# Swapping residues in a minibinder against a DUF4242 protein

The target is a DUF4242 domain-containing protein from Campylobacterales.

Target sequence: MTQLKNISNFVGMEFATFKLKEGITEETMLQIINEVDKNFLQKEEGFLGHCTLKGNDGVYADVAFATTQEKAQEICAKWMENDLALKYIELIDESSVNMTFWNRIK

Starting binder: NNHPNGEKSPEEIALEAEINELSAQKTVPLFKEMLGLLSLAKHPDLSEEDRAEIYQRIKELLAEWDEVLAEAKQARAELAAAQ

None of these binders has been made or tested; all structures and outcomes are computed.

## Ser39 to Ala, Trp65 to Tyr, Arg76 to Lys

What is the expected binding outcome of these binder swaps?

Result: Probably improved binding. This candidate becomes the parent, the design that subsequent swaps build on.

Tyr65 keeps tryptophan's hydrogen bond to the target's Gln73 backbone but loses contact with target Cys76. Ala39 still touches target Glu94, and Lys76 preserves the salt bridge to target Glu70. Elsewhere, binder Lys73 also pairs with that glutamate, binder Leu35 reaches target Ile89, and binder Asn20 gains a backbone hydrogen bond. No single swap can take the credit.

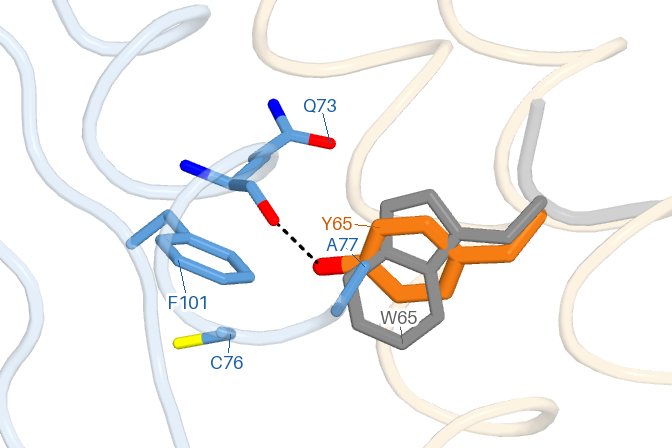
Trp65 to Tyr, with the old side chain gray, the new one orange, and target Gln73, Cys76 and Ala77 blue. The close-ups each come from a single predicted structure, whose polar contacts are dashed; some don't hold up in repeat predictions, and the text doesn't count them.

## Glu21 to His, Phe31 to Tyr

If we make these swaps, do we lose predicted affinity?

Result: No, predicted affinity is kept. The parent stays.

Tyr31 lies against target Cys76, Met80 and Met99 as phenylalanine does, adding a hydrogen bond to the cysteine's backbone. Position 21 only grazes the target either way. Binder Lys73 loses its salt bridges and Asn20 its backbone bond, possibly offsetting any gain.

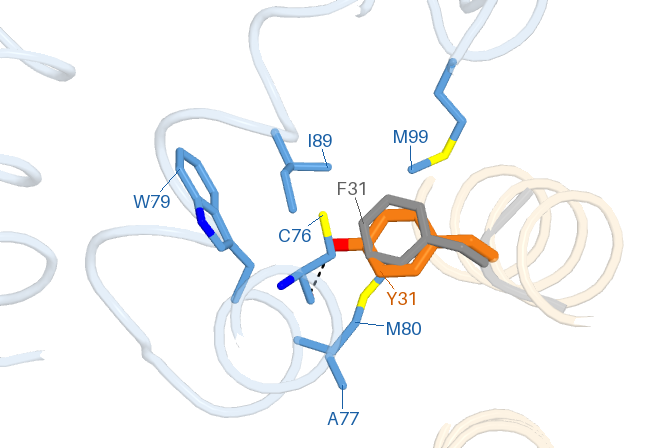
Phe31 to Tyr beside target Cys76, Met80 and Met99.

## Ala24 to Arg, Lys76 to Arg

Is this candidate worth synthesizing on a prediction of tighter binding?

Result: No, it is predicted to bind far worse.

Arg76 keeps the salt bridge to target Glu70, and Arg24 still meets target Phe101. However, binder Ala17 and Asn20 both lose hold of target Asn103. A long, charged side chain replacing alanine may displace this stretch of the first helix.

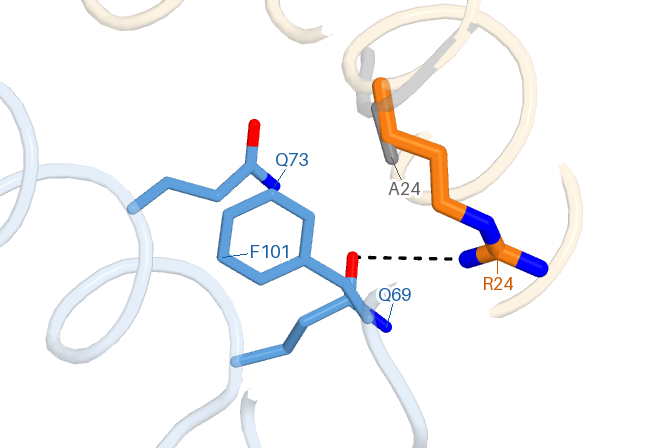
Ala24 to Arg near target Gln69, Gln73 and Phe101.

## Ser23 to Asn, Lys42 to Asn

How would these swaps change engagement with the target?

Result: They greatly weaken predicted engagement.

Asn23 retains serine's hydrogen bond to target Gln73. Asn42, shorter than lysine and uncharged, gives up the salt bridge to target Glu90 and scarcely reaches it. Binder Ala24 also leaves target Phe101, and binder Lys73 loses its bridge to target Glu70, so the damage may have several sources.

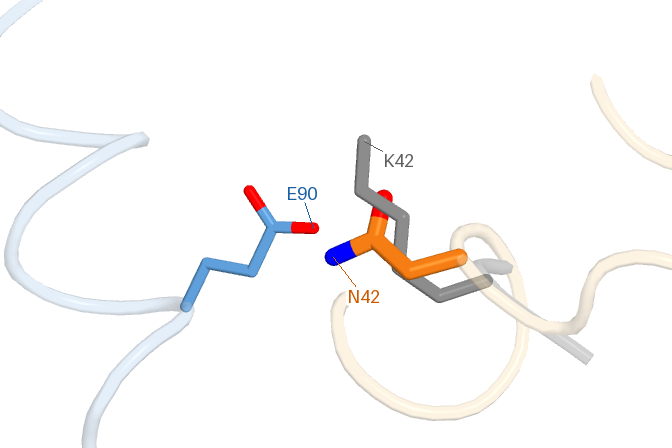
Lys42 to Asn opposite target Glu90.

## Phe31 to Trp, Leu69 to Glu

Is this pair an upgrade over the parent?

Result: No, it is a large predicted downgrade.

Both residues keep their packing partners and add hydrogen bonds to the target backbone, while binder Asn20 loses its backbone bond. The contacts alone explain little. Glu69 brings negative charge beside target Glu74, and tryptophan may be too bulky; either could be responsible.

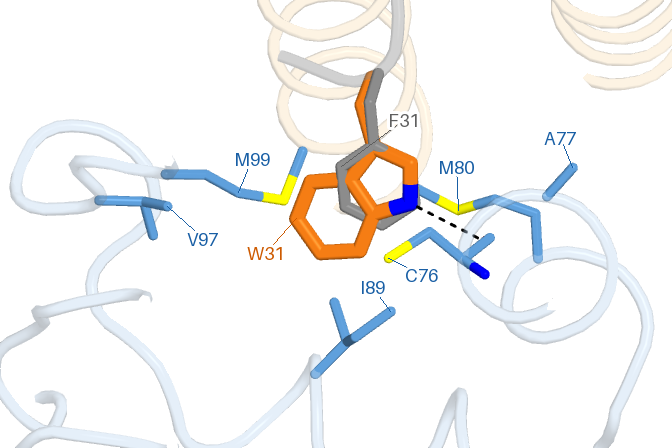
Phe31 to Trp among target Cys76, Met80 and Met99.

## Asn20 to Asp, Asp66 to Tyr

True or false: these swaps would cost the binder some of its predicted binding.

Result: False; it is predicted to gain binding, and this candidate becomes the parent.

Asp66 hardly meets the target, whereas Tyr66 rests on target Ala77 and Glu81 and hydrogen-bonds to the latter. Replacing an acid near that glutamate with a polar ring plausibly helps, though the swap is not tested alone. Asp20 keeps asparagine's contacts with target Gln69 and Asn103 but drops the backbone bond to target Gln73.

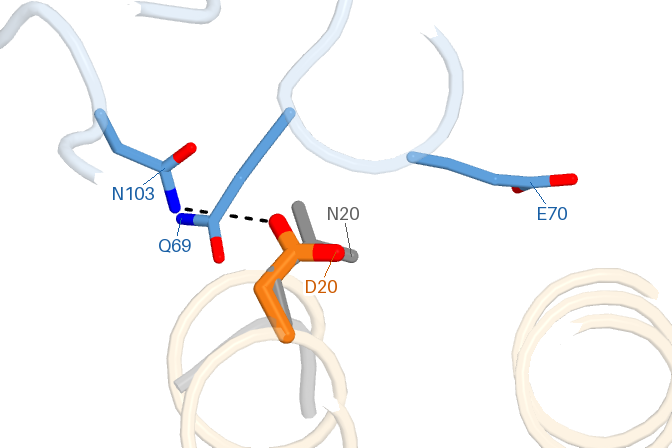
Asn20 to Asp near target Gln69, Glu70 and Asn103.

## Phe31 to Asp, Leu62 to Phe

What binding outcome should we expect here?

Result: Probably much diminished binding.

The candidate has no reliable bound structure, so its contacts are unknown. In the parent, Phe31 and Leu62 both touch target Met80. Burying aspartate's charge on that nonpolar surface is likely costly, and the larger Phe62 may contribute.

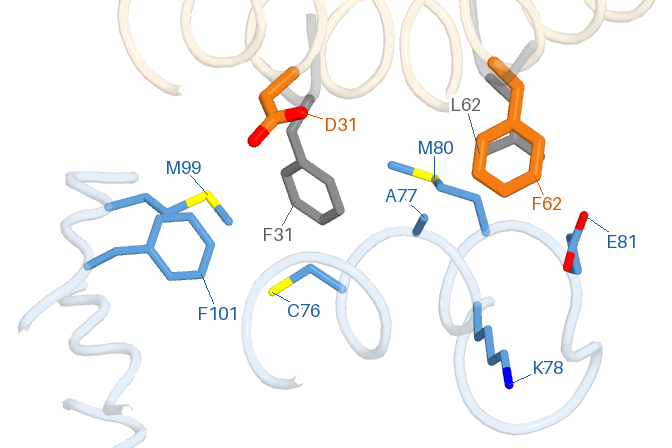
Phe31 to Asp and Leu62 to Phe, overlaid on the parent's pose, with target Cys76, Met80 and Glu81.

## Leu62 to Tyr, Tyr65 to His, Lys76 to Met

Do we lose computed affinity with these swaps?

Result: Yes, predicted affinity falls sharply.

Tyr62 loses leucine's contact with target Met80 and hydrogen-bonds to target Glu81, which binder Tyr66 releases. His65 keeps target Ala77 but loses target Gln73. Neutral Met76 touches target Glu70 without a salt bridge. Each swap sacrifices something along the second helix.

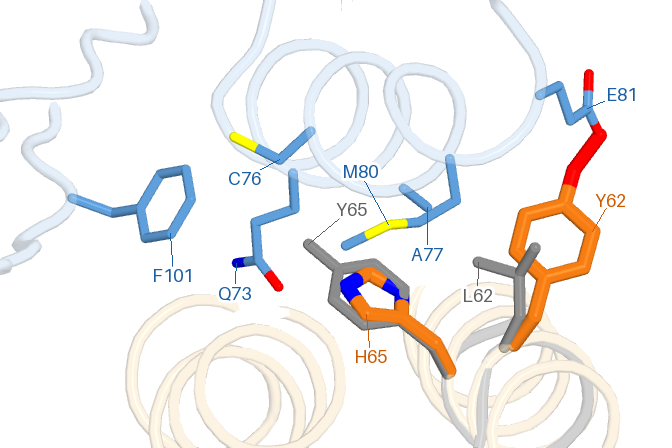
Leu62 to Tyr and Tyr65 to His facing target Gln73, Ala77, Met80 and Glu81.

## Leu38 to Arg, Lys73 to Gly

Judged by its predicted affinity, is this candidate worth making?

Result: No, it is expected to bind far worse.

Its placement on the target is uncertain. The parent's Leu38 covers target Met80 and Leu86, nonpolar partners poorly suited to arginine. Gly73 removes a salt bridge to target Glu70 and may also loosen the binder's helix.

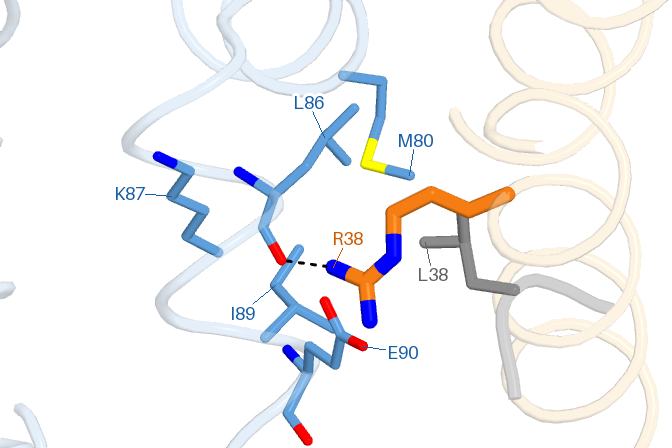
Leu38 to Arg beside target Met80, Leu86 and Ile89.

## Ala17 to Glu, Tyr65 to Phe

What would this pair do to engagement with the target?

Result: It leaves modelled engagement about unchanged. The parent stays.

Phe65 keeps the ring against target Gln73 and Ala77 without tyrosine's hydrogen bond. Glu17 reaches target Asn103, which alanine only brushes. The ring seems to matter more than its hydroxyl, unless the added contacts compensate.

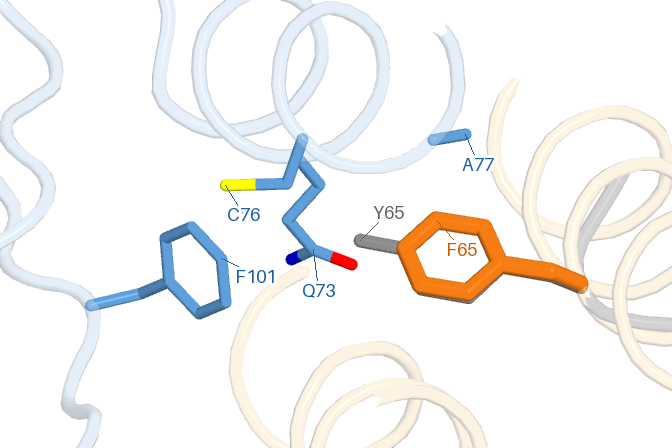
Tyr65 to Phe beside target Gln73 and Ala77.

## Asn1 to Met, Leu38 to Asp, Lys73 to Tyr

Is this candidate an upgrade for predicted binding?

Result: No, it is a steep computed downgrade.

No dependable bound arrangement emerges. Asn1 has no lasting target contact in the parent, so suspicion falls on the other swaps. Asp38 puts charge where leucine meets target Met80 and Leu86, and Tyr73 cannot form lysine's salt bridge to target Glu70.

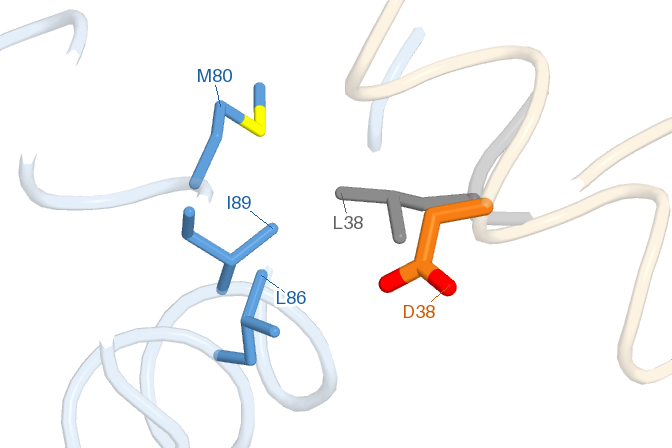
Leu38 to Asp, overlaid on the parent's pose, with target Met80, Leu86 and Ile89.

## Asp20 to Tyr, Lys32 to Tyr, Leu62 to Trp

True or false: these aromatic swaps are expected to cost some binding.

Result: True, much of the predicted binding is lost.

Tyr20 trades the hydrogen bond to target Asn103 for bonds to target Glu70 and Gln73. Tyr32 bonds to the target backbone at Met99 instead of Val97. Trp62 loses target Met80, and binder Tyr66 stops packing against target Glu81. The new contacts apparently cannot replace the old.

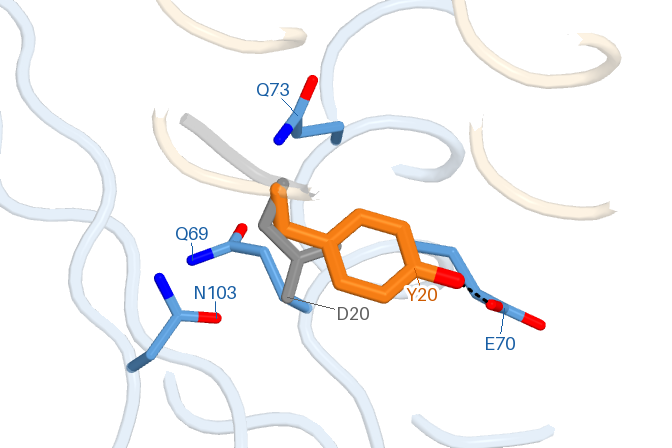
Asp20 to Tyr near target Gln69, Glu70, Gln73 and Asn103.

## Phe31 to Met, Tyr66 to Phe

What is the expected effect on binding?

Result: Probably a severe drop.

The complex is too uncertain to read contacts from. Flexible methionine may fill the space by target Cys76, Met80 and Met99 less well than a ring, and Phe66 lacks the hydroxyl that bonds to target Glu81.

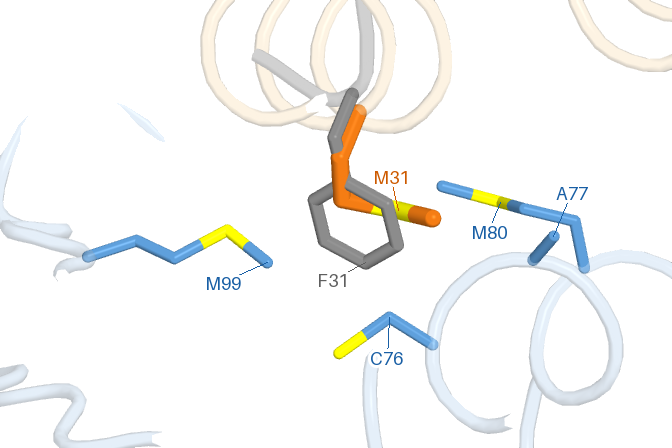
Phe31 to Met, overlaid on the parent's pose, with target Cys76, Met80 and Met99.

## Asn1 to Tyr, Asp20 to Gln, Leu62 to Met

If we make these swaps, does predicted affinity suffer?

Result: Yes, computed affinity falls a long way.

Position 1 still makes no lasting contact, and Met62 keeps leucine's partners. Gln20 retains target Gln69 and Asn103 and adds a hydrogen bond to target Glu70. These contacts do not explain the loss.

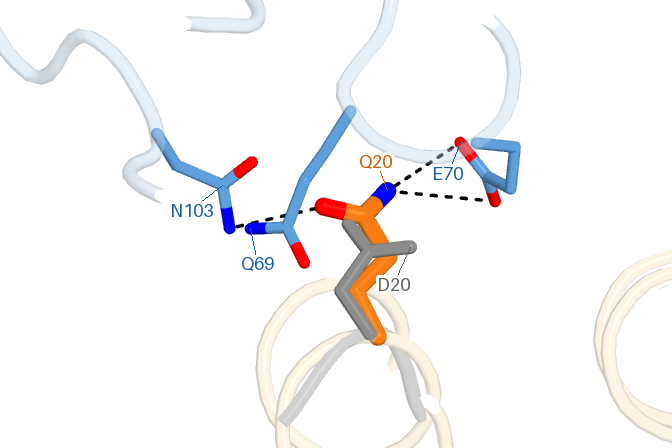
Asp20 to Gln near target Gln69, Glu70 and Asn103.

## Phe31 to Tyr, Leu38 to Val

Does its expected binding make this candidate worth synthesizing over the parent?

Result: Probably not; predicted binding looks unchanged. The parent stays.

Tyr31 again adds a hydrogen bond to the target's Cys76 backbone. Val38 keeps target Met80 and Leu86 and picks up target Ile89 as binder Leu35 lets it go. A smaller nonpolar residue appears acceptable here.

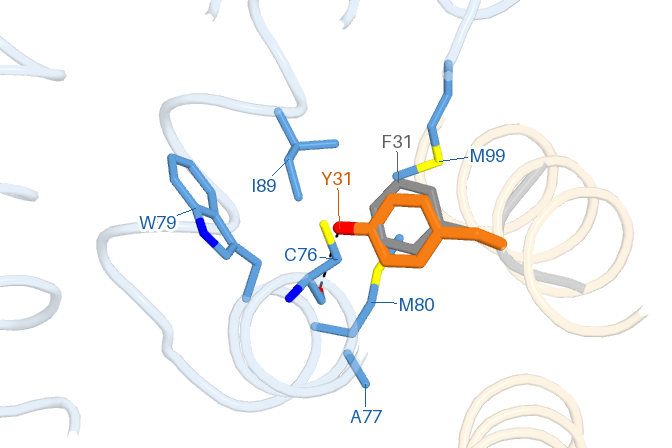
Phe31 to Tyr among target Cys76, Met80, Ile89 and Met99.

## Met34 to Phe, Lys76 to Tyr

How would these swaps alter the binder's engagement?

Result: They are predicted to weaken it greatly.

Phe34 touches target Met80 as methionine does, but neighboring binder Leu35 loses that contact, perhaps through crowding. Tyr76 forfeits the salt bridge to target Glu70 and finds no stable partner. Either change could account for the drop.

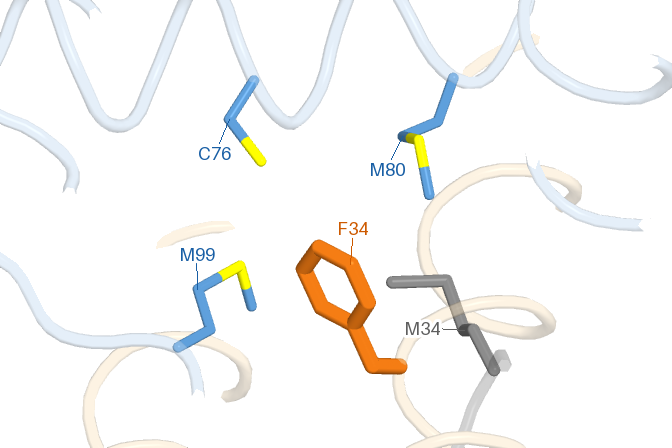
Met34 to Phe beside target Cys76, Met80 and Met99.

## What this target wants from a binder

The best design carries Asn20 to Asp, Ser39 to Ala, Trp65 to Tyr, Asp66 to Tyr and Arg76 to Lys. Its interface is confidently modelled, and it is predicted to bind far better than the starting binder.

Final binder: NNHPNGEKSPEEIALEAEIDELSAQKTVPLFKEMLGLLALAKHPDLSEEDRAEIYQRIKELLAEYYEVLAEAKQAKAELAAAQ

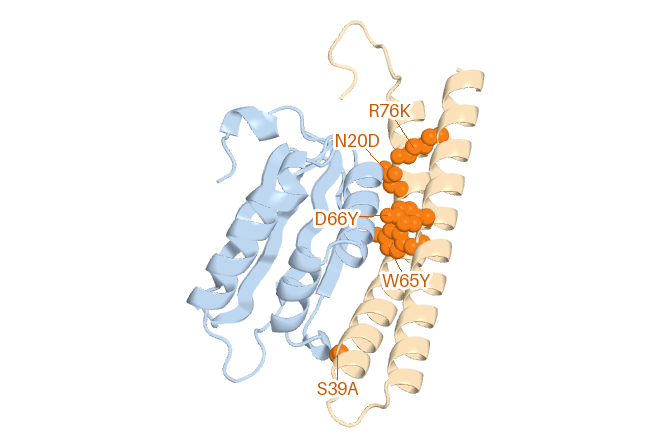
The whole complex, with the target pale blue, the binder pale orange and the changed side chains as orange spheres.

The predictions favor a nonpolar core around target Met80, built from binder Phe31, Met34, Leu35, Leu38 and Leu62. Position 31 suits phenylalanine or tyrosine, and position 38 leucine or valine. Beside the core, they favor tyrosine or phenylalanine at 65 and a tyrosine at 66 that reaches target Glu81.

At the edges, the favored binder sets Lys42 by target Glu90, and Lys73 and Lys76 by target Glu70. Its small Ala24 fits against target Phe101. Hydrogen bonds run from binder Asp20 to target Asn103, from binder Ser23 and Thr27 to target Gln73, and from binder Lys32 to the target's Val97 backbone.

Because the swaps come in groups, the warnings are inferences. The predictions disfavor charge at binder positions 31 or 38, tryptophan or methionine at 31, larger residues at 20, 24 or 34, replacing Leu62, and removing the positive charge at 42, 73 or 76.